# A minibinder against a Veillonella sensory transduction regulator

The binder covers a patch of this bacterial regulator where helices meet the edge of a sheet. Aromatic and aliphatic side chains form the middle, bordered by asparagines and acidic residues. Every structure and effect described here is computed, not measured.

Target sequence: MNKKAEKFDQFLEAGNITNWFVKEEHQDDANSVVYRGHFDVAAQQLPLFVVLDDTVFNLMRLIVTTGAVPEDKREAVVEYLNELNGQFKIFKYYLGAQDHVVYMDISVPSAEDSFNPELLVRLLAEVLEPHLEEFYPNILKKVLGTEVDPTEKVN

Starting binder, 91 residues: MRRKSKFKLFLAILKLEEVLDSDEEEKEEALETFKNTFYDIYDSIDDDDEELRKDLEEFKKYLDKVGAKDVSEDLIKKMKKILQKISKKLR

Backbone model:
């Protein structure tokens, strides 16, 4: 297990929040450890992944859509994601090339000795949450189409 | 239906840990942040889990009586326990 993951485990234990994630250790060249959890927005729970490895990059990945974007909506969705990427410094939105699911990545550089698990939680709570509260409904509108009211129950 | 972030509640606990040995004004500010965050979660939680609801009501009654002079490692432990219970239900 990489040293950043050891620090993250200690952080989760000290805070009594180990139940936020299911941990998977990978036998790969970078000794990756994946923490699988959820992020709450607009009455949805979006899958959240924290990926720590031997590189200087620490990845947080959010799965934004519950399935593939319909083919007839993909161009409008990609155009909107590009607007978001150009507007904000930290978010990388994209449509998966194979599964056509919308992802959002935050990549936080830090070496092992400067790795700060609290910074990751601050980004989620203070940066990501307000961002999604404002912009996540717009993404849903592009996926569902303009004739669908995203506030209607069961639609 | 709006949910308060478990992340914000956790950050409020961390702030209280940072100020355990600080003056009462810093403790009062950190405590107020925790209270407001907890009350928002309490007000938004689903009522279908009777045991969780009862645990949160007991903690709310306790928390209503807590002031800066009560900020201690023991209070932090109680706050971490309630966060853990909330986290199991908020997903």
């Amino acid at each position: 297990m990489n040293k950043k993951a050891e620090k993250f485990d200690q952080f989760l234990e000290a805070g009594n929040i180990t139940n936020w994630f299911v941990k998977e250790e990978h036998q790969d060249d970078a000794n990756s450890v994946v923490y699988r959890g959820h992020f709450d927005v607009a009455a949805q729970q979006l899958p959240l992944f924290v990926v720590l490895d031997d590189t200087v990059f620490n990845l947080m990945r959010l799965i934004v859509t519950t399935g593939a974007v319909p083919e007839d909506k993909r161009e409008a969705v990609v155009e909107y994601l590009n607007e978001l990427n150009g507007q904000f410094k930290i978010f990388k939105y994209y449509l998966g090339a194979q599964d056509h699911v919308v992802y959002m990545d935050i990549s936080v550089p830090s070496a092992e000795d400067s790795f700060n698990p609290e910074l990751l939680v601050r980004l989620l709570a203070e940066v990501l949450e307000p961002h999604l509260e404002e912009f996540y409904p717009n993404i849903l509108k592009k996926v569902l189409g303009t004739e669908v009211d995203p506030t209607e129950k069961v639609n | 239906m709006r949910r308060k972030s478990k992340f914000k509640l956790f950050l409020a606990i961390l702030k209280l840990e940072e100020v355990l040995d600080s003056d009462e004004e810093e403790k009062e500010e950190a405590l107020e942040t925790f209270k407001n965050t907890f009350y928002d979660i309490y007000d938004s939680i689903d009522d279908d889990d009777e045991e969780l609801r009862k645990d949160l009501e007991e903690f709310k009654k306790y928390l209503d009586k807590v002031g800066a002079k009560d900020v201690s490692e023991d209070l932090i432990k109680k706050m971490k326990k309630i966060l853990q219970k909330i986290s199991k239900k908020l997903r």

The binder's first helix sets Phe7 and Phe10 against the target's Trp20 and Val121, while its fourth helix runs along target residues 14 to 20. Each mutant is compared with the working design, the best one so far.

## The N-terminal loop and first helix

Mutating binder arginine 3 to histidine improves predicted binding. Arginine forms a salt bridge with the target's Asp40, whereas histidine only rests against it, so that charge pair appears dispensable. This mutant becomes the working design.

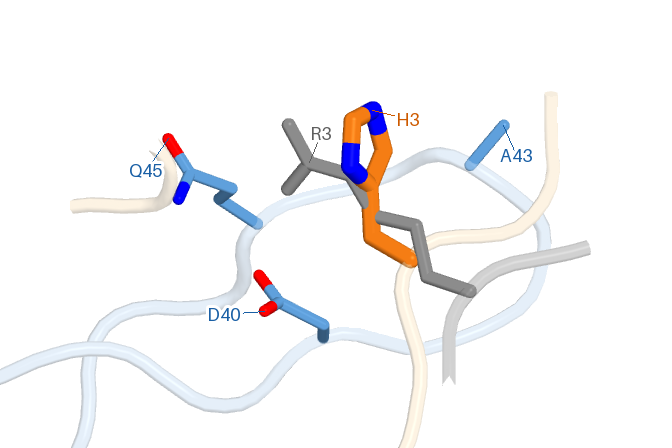
Arginine 3 to histidine near target Asp40, Ala43 and Gln45, with the old side chain gray, the new one orange and target residues blue. The close-ups each come from a single predicted structure, whose polar contacts are dashed; the discussion ignores those that don't recur across predictions.

With arginine 2 changed to tyrosine, predicted binding is reduced. Neither residue keeps a stable hold on the target, so contacts do not explain the loss.

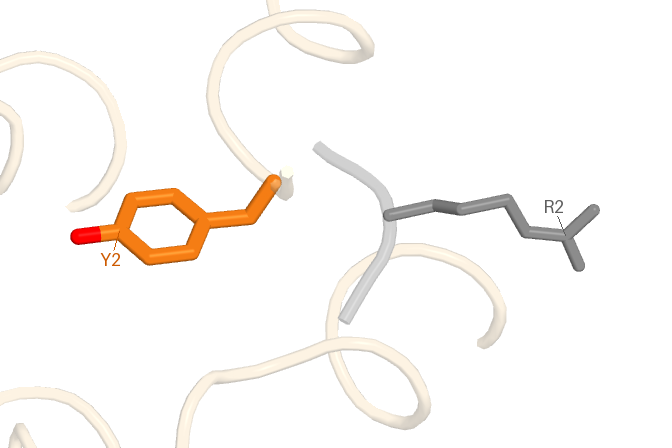
Arginine 2 to tyrosine, with the old binder overlaid on the new pose and no target residue near enough to draw.

Phenylalanine 10 to proline sharply reduces predicted binding. The ring lies against the target's Phe11, Gly15, Ile17, Trp20 and Val121, but proline reaches only Ile17 and Trp20. It probably both underfills this hydrophobic site and strains the helix, since it has no backbone NH to donate.

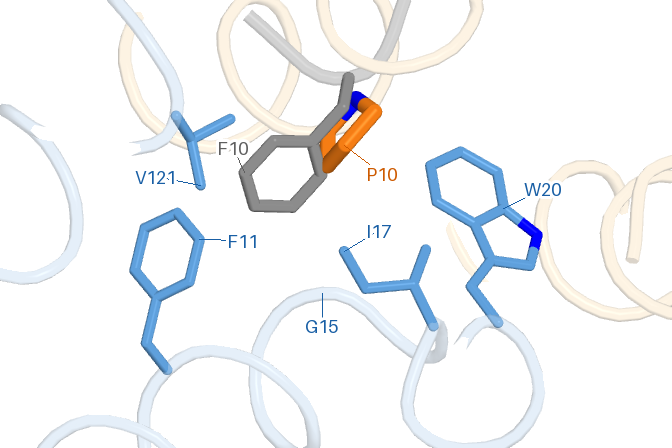
Phenylalanine 10 to proline among target Phe11, Gly15, Ile17, Trp20 and Val121.

## The fourth helix

Serine 87 to alanine reduces predicted binding. A hydrogen bond to the target's Trp20 gives way to nonpolar contact, and binder Leu83 loses target Ile17. In this pose, the hydroxyl may help seat the helix.

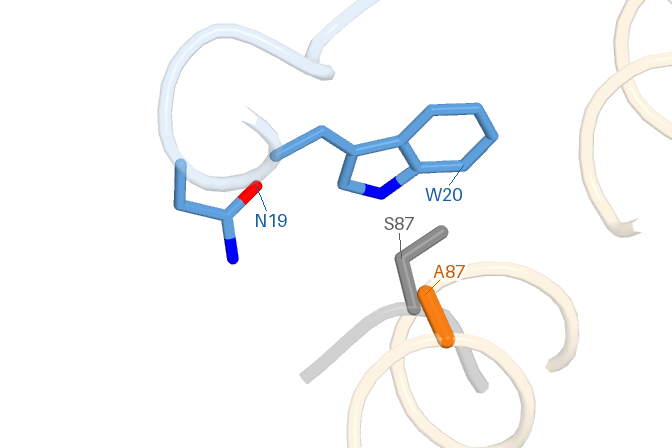
Serine 87 to alanine beside target Asn19 and Trp20.

Changing glutamine 84 to lysine brings a large reduction in predicted binding. Glutamine hydrogen-bonds to the target's Asn16 and, through its backbone, to Asn19. Lysine only grazes them, apparently finding no substitute partners in this arrangement.

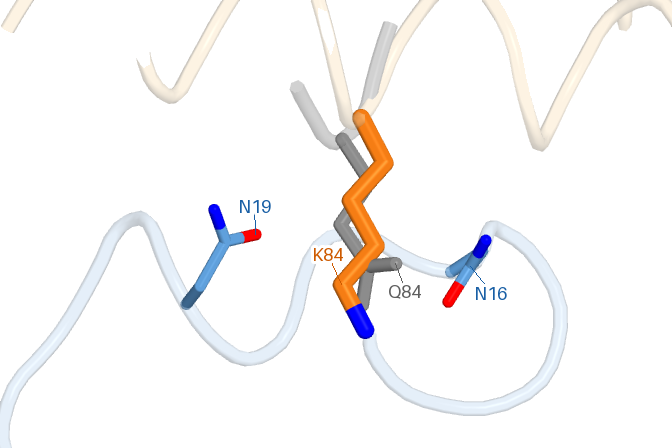
Glutamine 84 to lysine beside target Asn16 and Asn19.

## The borders of the patch and the chain ends

Together, arginine 2 to tyrosine, leucine 14 to isoleucine and serine 87 to alanine reduce predicted binding. Binder residue 14 switches from the target's Glu118 to Phe11, and binder Glu18 approaches the like-charged Glu118. The other two mutations are each unfavorable alone, so isoleucine's effect is unclear.

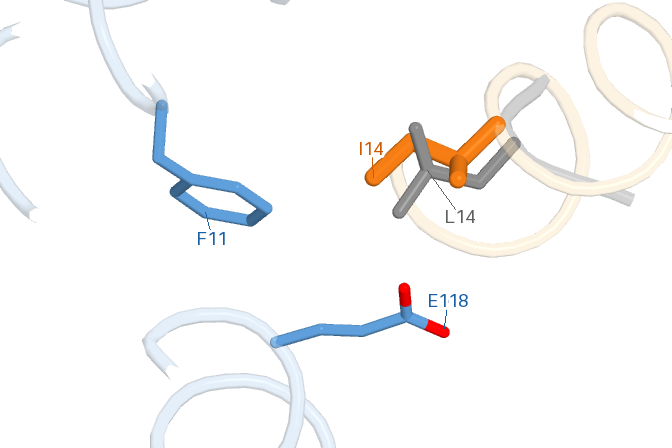
Leucine 14 to isoleucine near target Phe11 and Glu118.

A mutant combining arginine 2 to tyrosine, serine 5 to glycine and arginine 91 to asparagine also shows reduced predicted binding. The backbone hydrogen bond from residue 91 to the target's Gln45 disappears, while Tyr2 and Gly5 merely brush target Asp40 and Glu129. Nothing evident replaces the lost bond.

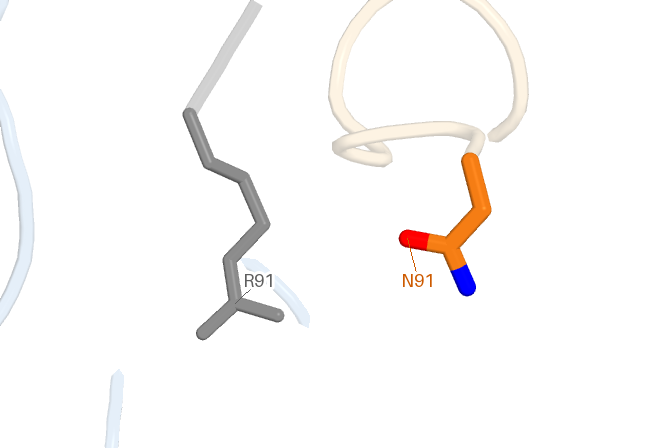
Arginine 91 to asparagine, with the old binder overlaid on the new pose and no target residue within drawing range.

Leucine 14 to lysine, lysine 80 to threonine and arginine 91 to tryptophan jointly reduce predicted binding. Lys14 hardly reaches the target's Glu118, despite the opposite charge. Thr80 trades target Ala14 and Gly15 for Asn16, and binder Gln84 loses its hydrogen bond there. Trp91 leaves target Gln45 to bond with His38, which apparently does not compensate.

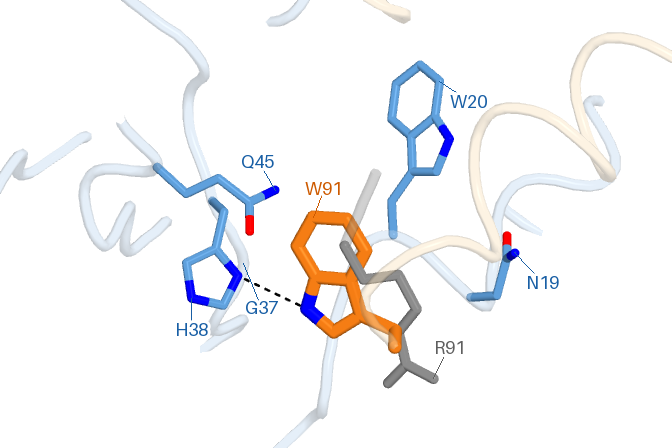
Arginine 91 to tryptophan near target Asn19, Trp20, His38 and Gln45, with the old binder overlaid on the new pose.

With serine 5 to glycine, lysine 88 to glycine and arginine 91 to asparagine, predicted binding is improved. Both glycines make only glancing contact, but Asn91 now hydrogen-bonds to the backbone of the target's Asn19. Gly88 may let the binder's tail turn toward it, though no mutant tests that change alone. All three mutations enter the working design.

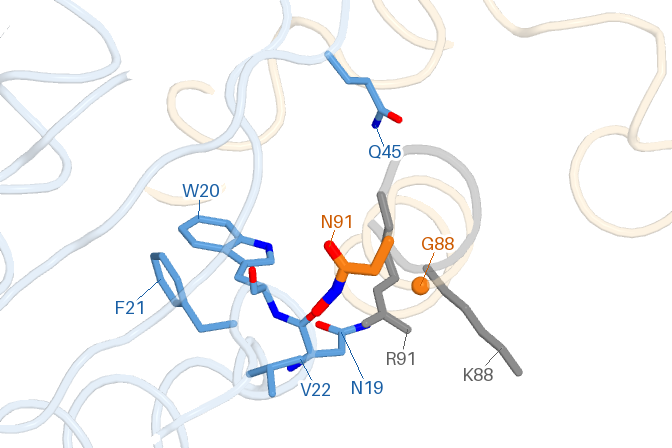
Arginine 91 to asparagine and lysine 88 to glycine near target Asn19, Trp20, Phe21 and Gln45.

## The acidic helix and the Trp20 region

Lysine 4 to methionine, leucine 11 to asparagine and leucine 14 to methionine together reduce predicted binding. Met4 gives up a salt bridge with the target's Glu133 and lies against Asp40. Asn11 hydrogen-bonds to target Glu126 but loses Val121, which Met14 now touches. New salt bridges form to target Glu126 and Arg122, yet may not offset binder Phe7 leaving Val121 and binder Gln84 losing its hydrogen bonds.

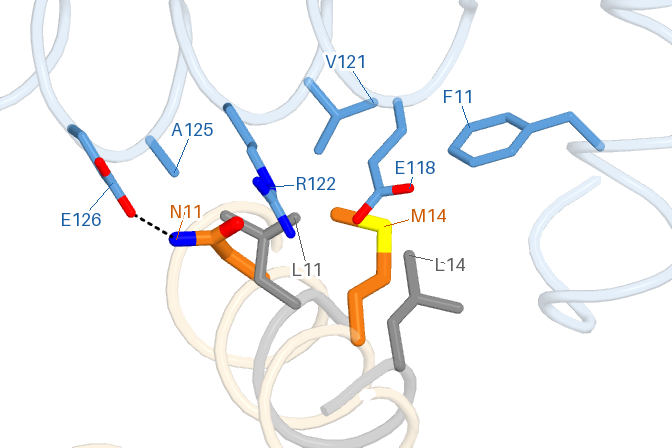
Leucine 11 to asparagine and leucine 14 to methionine near target Phe11, Glu118, Val121, Arg122 and Glu126.

Serine 87 to alanine, made in the current working design, again reduces predicted binding. The only contact change is from hydrogen bonding to packing at the target's Trp20, which supports a role for that bond.

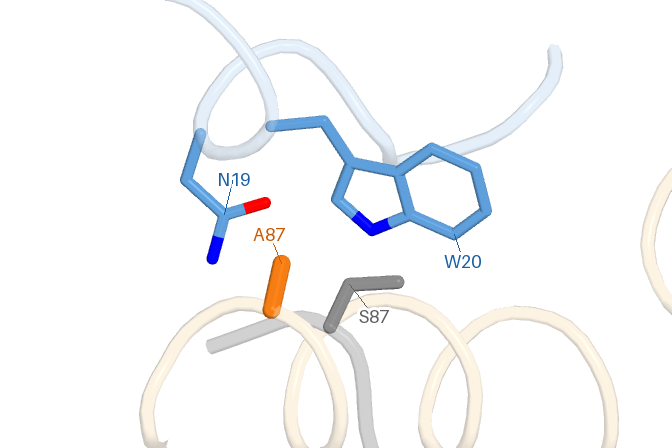
Serine 87 to alanine next to target Asn19 and Trp20.

Combining arginine 2 to tyrosine, glutamine 84 to lysine and serine 87 to alanine improves predicted binding, although each has been unfavorable alone. The binder shifts on the target. Tyr2 now lies against target Asp40, Val41 and Ala43 and hydrogen-bonds to the backbone of Ala42 and Ala43, while binder Met1, His3 and Lys6 gain bonds along the same edge.

Lys84 takes over binder Lys80's contacts with target Ala14 and Gly15, and Ala87 bonds to target Trp20 through its backbone. The new pose seems to supply partners these residues previously lacked, so no single mutation earns the credit. All three are carried forward.

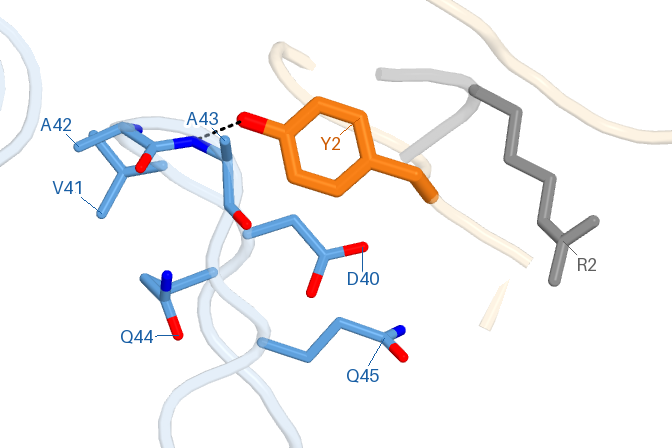
Arginine 2 to tyrosine along target residues Asp40 to Gln45.

## The binder's scaffold and first helix

Binder aspartate 40 to lysine reduces predicted binding. Neither residue, on the second helix, has lasting target contact. Binder Met1 nonetheless loses target Gln45, and Tyr2 loses target Asp40 and Val41, suggesting an indirect effect on the N-terminal loop.

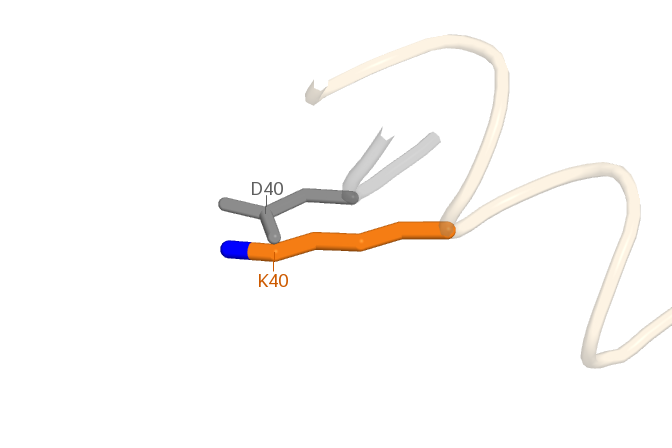
Binder aspartate 40 to lysine, with no target residue close enough to draw.

For glutamate 18 to aspartate, leucine 31 to valine and serine 72 to threonine, predicted binding is greatly reduced. None of these positions engages the target steadily, but binder Lys84 loses target Ala14, Gly15 and Asn16. Aspartate and valine suit helices less well than the residues they replace, so a change in the scaffold is plausible.

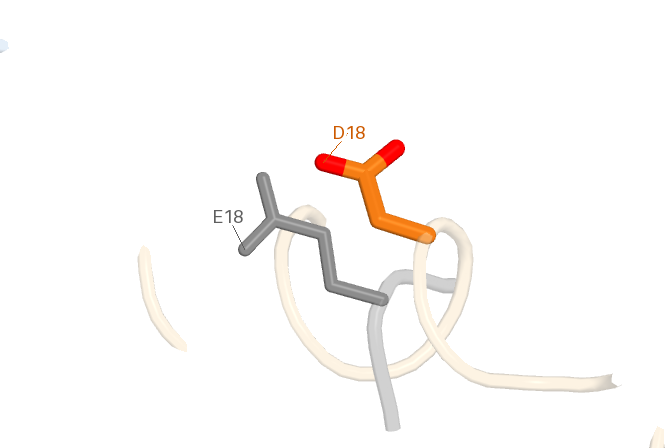
Glutamate 18 to aspartate, with the old binder overlaid on the new pose and no target residue nearby to draw.

Tyrosine 2 to isoleucine, leucine 11 to arginine and lysine 15 to arginine cause a large reduction in predicted binding. The pose shifts, Ile2 retains none of tyrosine's contacts and rests on target Gln45, and binder Met1 and His3 lose their backbone bonds. Arg11 leaves target Arg122 and forms a salt bridge with Glu129, while Arg15 has no stable partner. New charge pairs apparently cannot make up for the displaced loop.

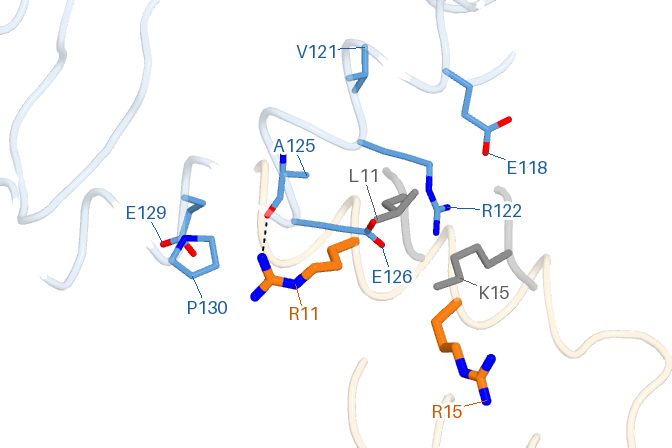
Leucine 11 to arginine and lysine 15 to arginine near target Arg122, Ala125, Glu126 and Glu129.

## What the predictions favor

The best design carries Tyr2, His3, Gly5, Lys84, Ala87, Gly88 and Asn91. Its predicted binding is greatly improved over the start, and its interface is modelled with confidence.

Best design: MYHKGKFKLFLAILKLEEVLDSDEEEKEEALETFKNTFYDIYDSIDDDDEELRKDLEEFKKYLDKVGAKDVSEDLIKKMKKILKKIAGKLN

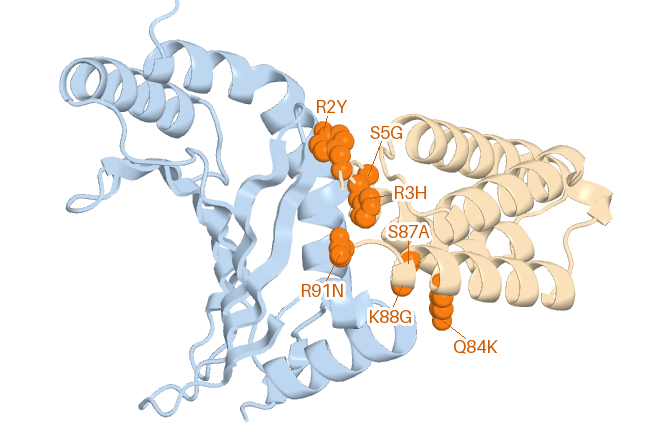
The final complex, with the target pale blue, the binder pale orange and side chains that differ from the start as orange spheres.

The predictions favor large hydrophobic side chains at the center. Binder Phe7 and Phe10 cover the target's Trp20 and Val121, flanked by leucines 11 and 14. Phe7 is never mutated, so its importance is inferred from contacts.

At the borders, they favor hydrogen bonds involving backbone. Binder Tyr2 and its neighbors engage target residues 38 to 45, Lys84 holds target Ala14 to Asn16, and a tail with small residues at 87 and 88 follows target Asn19 and Trp20. Binder Lys4 adds a salt bridge with target Glu133. Tyr2, Lys84 and Ala87 are best kept as a set, since they are favored only together in the shifted pose.

The predictions argue against proline at binder position 10 and against assuming that distant scaffold positions are free to change. Mutants with polar or charged replacements for leucines 11 or 14 also fare worse, though always alongside other mutations. Extra salt bridges to the acidic helix do not rescue predicted binding when the border hydrogen bonds are lost.